Scientist: What surface does this minibinder cover?

Colleague: A patch of strands, loops and a short helical stretch on human Neuralized-like protein 4 (NEURL4). Every structure and binding effect we discuss is computed, not measured.

Scientist: The target is TLEFLENHGKNILLSNGNRTATRVASYNQGIVVINQPLVPQLLVQVRIDFLNRQWTSSLVLGVITCAPERLNFPASACALKRAAWLLRGRGVFHNGLKICEKFGPNLDTCPEGTILGLRLDSSGGLHLHVNGVDQGVAVPDVPQPCHALVDLYGQCEQVTIVNP

The starting binder is DELERKIEEIIYRAFELVDKGELEEALELIVEAIRLAVENKDEDLLVWAIYIIANIAQELGDPELLEKVLELAEEAYELTKDPDIKWLIEYLEKDL

Folding the sequences together gives this model.
């Protein structure tokens, strides 16, 4: 069963059998990681439950290729120094470098109820899904094993893991 | 250590400034962070700082700066043999 790992950002409260993550303070310290590595045929989906529009930026979605159980998370996913491939706004980032200017929708404007998905294809390509629709390959060859990551940043205050 | 933490903070601050469109200020900070990482012999922070200056150069659209960043990355690769630096060199060379 997919759950968020107990190792998470300091401002996260897990509930609903560790399938719901809530950022209960501030705008950051909201990184959560899915408890199983991505494999072909596994679609990890989260629904945006609550947004606070006072912030300009919203959640960051992506993968990490280092072991997540004992990782010391920084305040924001964008401060992950190594081993991160992130979707943020409309951009794709690797280790802080923007490698794609526009991919998929702008995550900063996704409304409550949006279902965001990540999966690997058989070639190691990372796909984004939005409300069940495959947006294509965001990153063509992600090293494995990797784990899906959500940073409940800024606007995003709650997400829930949902089944496809 | 305290210096390592300071360097990390400078690098992240530079990344945040790119978000705000403050590219010249970001560049000033990241150049200082690189100098400190080299002096402190902190290879992990040097690799990260080089990724951030590459991002800044890309956002500025400055071909002279991109060339200098590539030279810096090549020097760092000779020192570290870090595969993340090799990846970056290959990425930058596609744009030149």
């Amino acid at each position: 069963t997919l759950e968020f790992l107990e190792n998470h950002g300091k401002n996260i409260l897990l509930s609903n059998g560790n399938r719901t993550a809530t950022r209960v303070a501030s705008y950051n310290q909201g990184i959560v990681v899915i408890n199983q590595p991505l494999v072909p045929q596994l679609l990890v989906q989260v629904r945006i439950d609550f947004l606070n529009r006072q912030w300009t930026s919203s959640l960051v979605l992506g993968v990490i290729t280092c072991a997540p159980e004992r990782l010391n998370f920084p305040a924001s996913a964008c401060a992950l120094k190594r081993a991160a491939w992130l979707l943020r706004g409309r951009g794709v980032f690797h280790n802080g470098l923007k490698i794609c200017e526009k991919f998929g929708p702008n995550l900063d404007t996704c409304p409550e109820g949006t279902i965001l998905g990540l999966r690997l294809d058989s070639s190691g390509g990372l796909h984004l899904h939005v409300n069940g629709v495959d947006q294509g390959v965001a990153v063509p060859d992600v090293p494995q094993p990797c784990h899906a990551l959500v940073d409940l940043y800024g606007q995003c205050e709650q997400v829930t893991i949902v089944n496809p | 250590d305290e210096l390592e933490r300071k360097i990390e903070e400078i690098i992240y601050r530079a990344f945040e400034l790119v978000d705000k469109g403050e590219l010249e200020e970001a560049l000033e900070l990241i150049v200082e962070a690189i100098r400190l990482a080299v002096e402190n012999k902190d290879e992990d922070l040097l690799v990260w700082a080089i990724y951030i200056i590459a991002n800044i150069a890309q956002e500025l659209g400055d071909p002279e700066l991109l060339e200098k960043v590539l030279e810096l990355a090549e020097e760092a690769y000779e020192l570290t043999k870090d595969p993340d630096i090799k990846w970056l060199i290959e990425y930058l060379e596609k744009d030149l």

What does Y51V+D84W do?

Colleague: Binder Tyr51 rests against target His94, Asn95 and Leu97, while Asp84 forms a salt bridge with target Arg82. The modelled interaction gets far weaker, with no reliable binding geometry. Lost ring packing and lost charge pairing could both contribute.

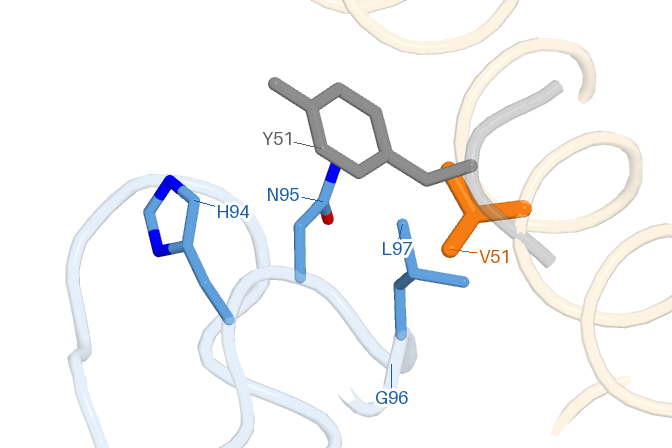
Y51V near target His94, Asn95 and Leu97, with the old side chain gray, the new one orange and target residues blue. The close-ups each come from a single predicted structure, whose polar contacts are dashed; the text counts only contacts that most of the models share.

Scientist: And Q58W+Y91W?

Colleague: Binder Gln58 hydrogen-bonds to the target's Lys98 backbone, and Tyr91 lies against target Leu97 and Ile99. Predicted affinity is much lower. No dependable placement emerges; perhaps one or both tryptophans are too bulky here.

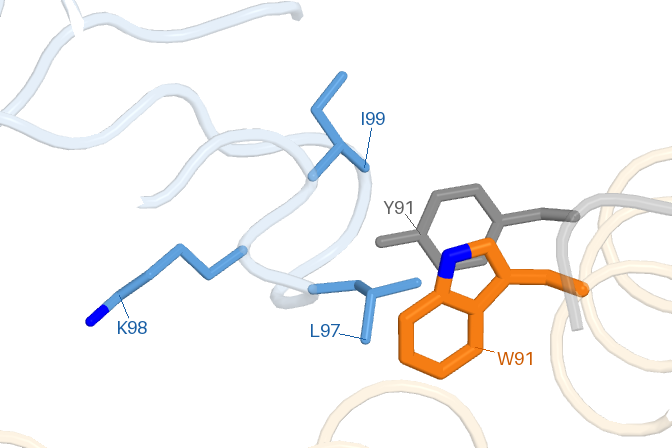
Y91W beside target Leu97, Lys98 and Ile99.

Scientist: What about F15L+D84E?

Colleague: Binder Phe15 touches target Cys78, Arg88 and Gly96, and Asp84 pairs with target Arg82. This candidate is predicted to bind worse. Glu84 hydrogen-bonds to the target's His94, Asn95 and Ala83 backbone, but Leu15 makes no lasting contact, and other links to target Ser76 and Gly96 disappear. Losing the ring probably loosens that side.

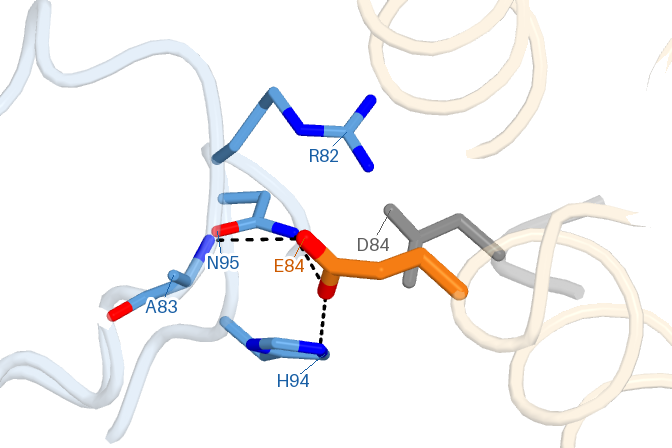
D84E among target Arg82, Ala83, His94 and Asn95.

Scientist: How does Q58H+D84E fare?

Colleague: The original residues hold the target's Lys98 backbone and Arg82, respectively. The pair comes out ahead in the prediction and becomes the current lead. His58 loses its backbone bond, while Glu84 touches target Arg82 and again bonds to Ala83, His94 and Asn95. Glutamate's extra carbon plausibly provides the reach.

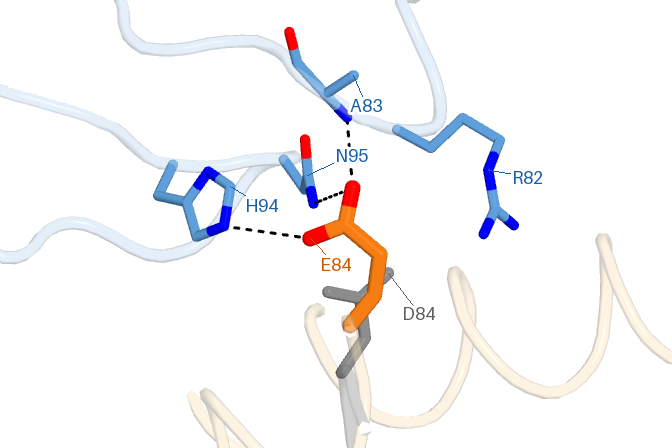
D84E with target Arg82, Ala83, His94 and Asn95.

Scientist: From there, Y51H+D82Y+E84R?

Colleague: Binder Tyr51 now hydrogen-bonds to target His94 besides packing there, binder Asp82 pairs with target Arg82, and Glu84 holds the bonds just described. The combination is expected to hurt badly, and its docking is uncertain. Removing two acids and adding a positive charge near target Arg82 may cause repulsion, though the smaller ring could also matter.

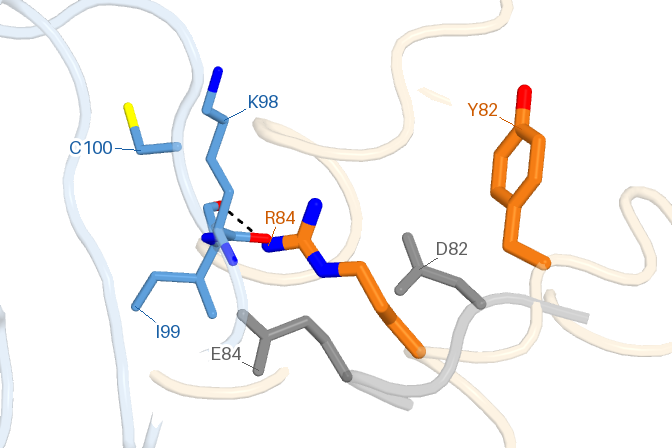
E84R and D82Y, with the old binder laid onto the new pose and target Lys98, Ile99 and Cys100 drawn.

Scientist: What happens with L3K+H58Q+L96K?

Colleague: None of the outgoing residues contacts the target consistently. Predicted affinity is higher, making this the current lead. Restored Gln58 regains the target's Lys98 backbone, while neither new lysine engages. That bond is the likeliest explanation, although it isn't isolated.

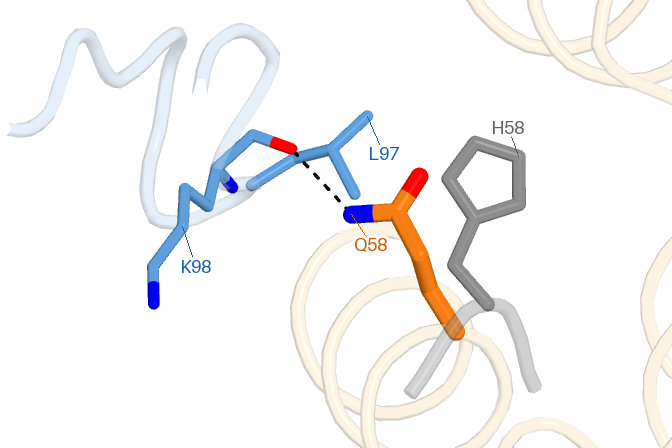
H58Q beside target Leu97 and Lys98.

Scientist: And D44E+V47I?

Colleague: In the binder's third helix, Asp44 forms a salt bridge with target Arg82, and Val47 has no stable partner. Predicted binding is about the same, so neither replacement is kept. Glu44 leans on target Lys81 instead, and Ile47 stays unengaged, suggesting an even trade.

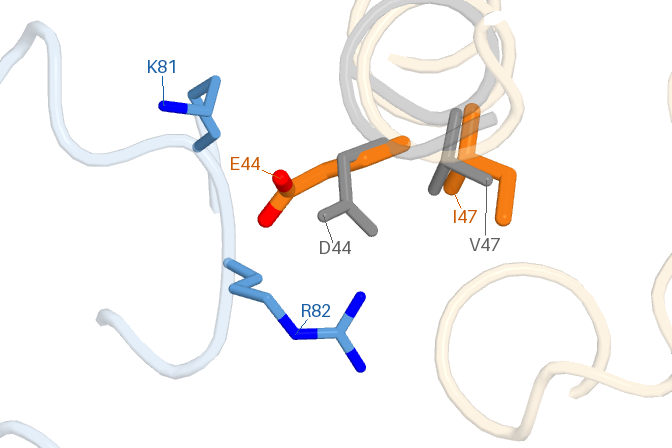
D44E and V47I near target Lys81 and Arg82.

Scientist: What of K20E+N55E+E84N?

Colleague: Binder Lys20 has no regular contact, Asn55 bonds to the target backbone at Gly96 and Lys98, and Glu84 links target Ala83, His94 and Asn95. The candidate comes out far behind in the prediction. Of those bonds, Glu55 keeps only Lys98 and Asn84 only Asn95. Glu20 stays unengaged, and binder Tyr51 loses its bond to target His94. The thinner hydrogen-bond network probably explains the drop.

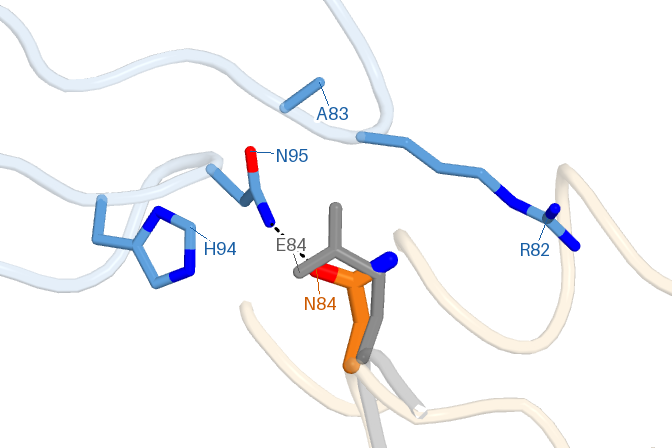
E84N among target Arg82, Ala83, His94 and Asn95.

Scientist: How about K20E+K94Q?

Colleague: Neither binder lysine holds the target. The modelled interaction is essentially unchanged, and the current lead stays. The new residues find no partners, and Tyr51 again loses its bond to target His94. This suggests the previous drop came mainly from binder position 55, 84 or both.

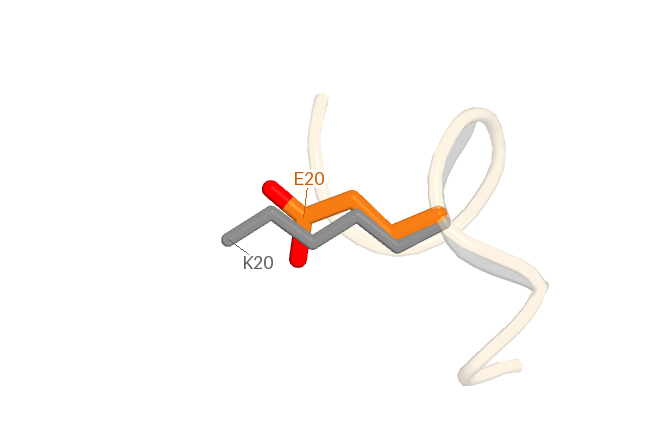
K20E, with no target residue close enough to draw.

Scientist: And V18S+L79R?

Colleague: Val18 and Leu79, in the binder's first and fourth helices, lack persistent target contacts. Predicted affinity holds level, and the pair is dropped. Neither replacement engages. Binder Trp87 gains target Leu97, while Phe15 loses some packing and Asp44 its salt bridge, shifts that may offset each other.

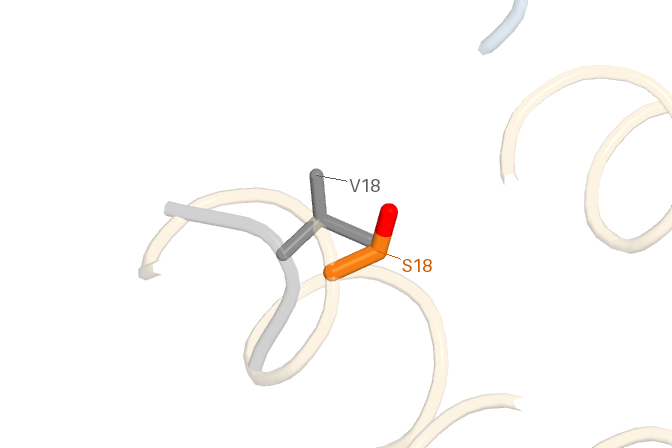
V18S, with no target residue within drawing distance.

Scientist: What does K3L+E8Q+K96L do?

Colleague: Binder Glu8 forms a salt bridge with target Lys81; the two binder lysines have no steady partners. The prediction is roughly a tie, so the current lead remains. None of the new residues engages. The bridge seems dispensable, and restoring both leucines without evident cost supports Gln58 as the source of the earlier gain.

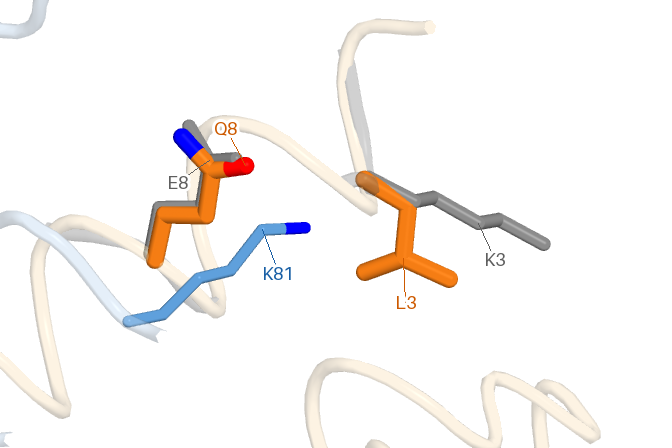
E8Q and K3L with target Lys81.

Scientist: And D44E+L79R?

Colleague: Binder Asp44 pairs with target Arg82, while Leu79 makes no regular contact. This candidate is predicted to bind slightly better and becomes the current lead. Glu44 trades the bridge for contact with target Lys81, and Arg79 stays unengaged. Both appeared in neutral candidates, and the contacts don't explain this small gain.

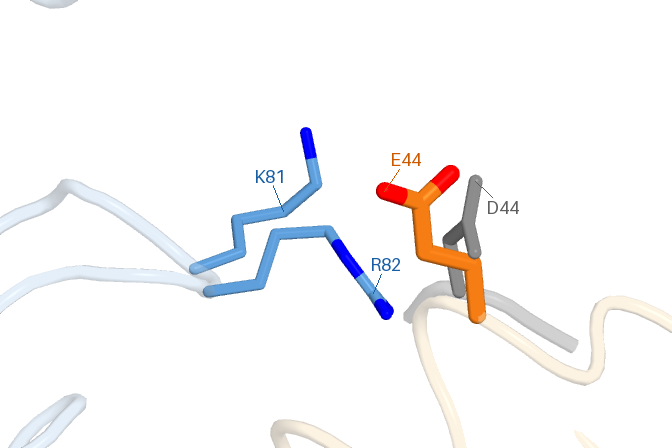
D44E beside target Lys81 and Arg82.

Scientist: What about W48L+D82Q?

Colleague: Binder Trp48 sits against target Ala79 and Lys81 and bonds to the Asn95 backbone; binder Asp82 pairs with target Arg82. The modelled interaction gets much weaker, leaving no trustworthy pose. Leucine lacks tryptophan's broad face and hydrogen-bond donor, and glutamine lacks the charge, so either could be responsible.

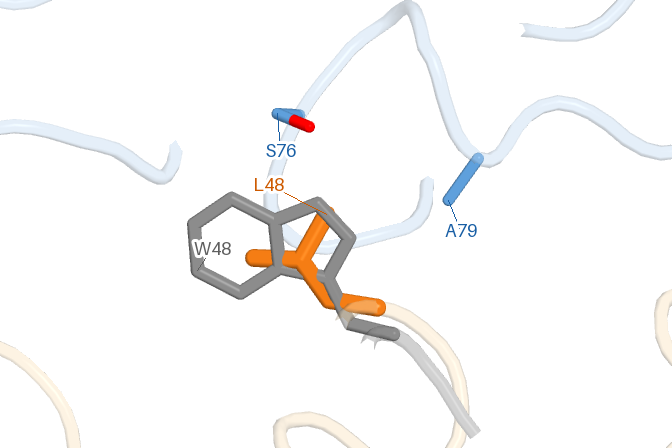
W48L, with the old binder laid onto the new pose and target Ser76 and Ala79 drawn.

Scientist: And W48Q+W87Q?

Colleague: Trp48 has those same partners, and binder Trp87 covers target Trp85, His94 and Leu97. Predicted affinity is far lower, and the placement is unreliable. Flexible, polar glutamines probably cannot replace the aromatic packing, though neither replacement is tested alone.

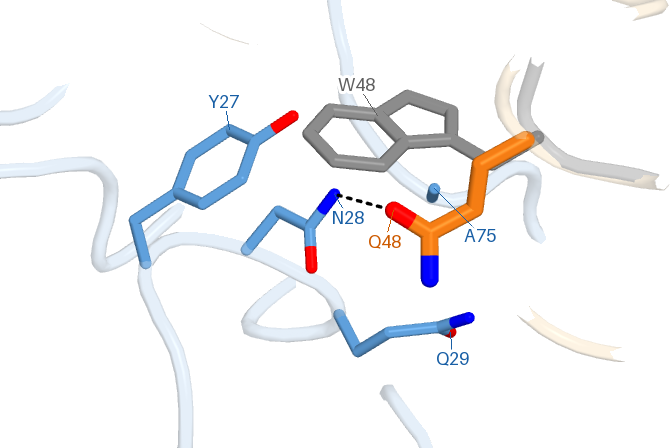
W48Q, with the old binder laid onto the new pose and target Tyr27, Asn28, Gln29 and Ala75 drawn.

Scientist: Which design is best overall?

Colleague: The one carrying L3K+D44E+L79R+D84E+L96K. It is predicted to bind far better than the start, with a confidently modelled interface.

Its sequence is DEKERKIEEIIYRAFELVDKGELEEALELIVEAIRLAVENKDEELLVWAIYIIANIAQELGDPELLEKVLELAEEAYERTKDPEIKWLIEYLEKDK

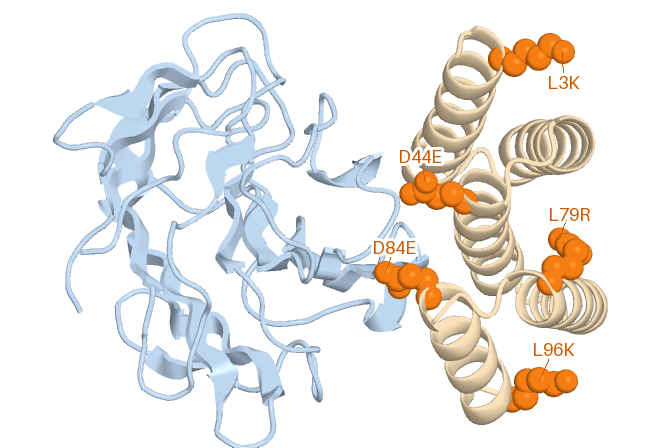
The final complex, with the target pale blue, the binder pale orange and side chains differing from the start as orange spheres.

Scientist: So what does this target want from a binder?

Colleague: The predictions favor keeping the binder's aromatics: Phe15 and Trp48 around target Cys78 to Lys81, and Tyr51, Trp87 and Tyr91 over target His94 to Ile99. They also favor binder Asn55 and Gln58, whose amides bond to the target backbone, an acid at binder position 82 facing target Arg82, and Glu84 reaching target Ala83, His94 and Asn95.

Binder position 44 accepts either acid, and position 8 seems not to need its charge. Candidates that shrink the aromatics, put tryptophans at 58 and 91, or remove the acids at 82 or 84 are all predicted to bind worse. Those are the changes to avoid, though they came in combinations, so each position's share remains an inference.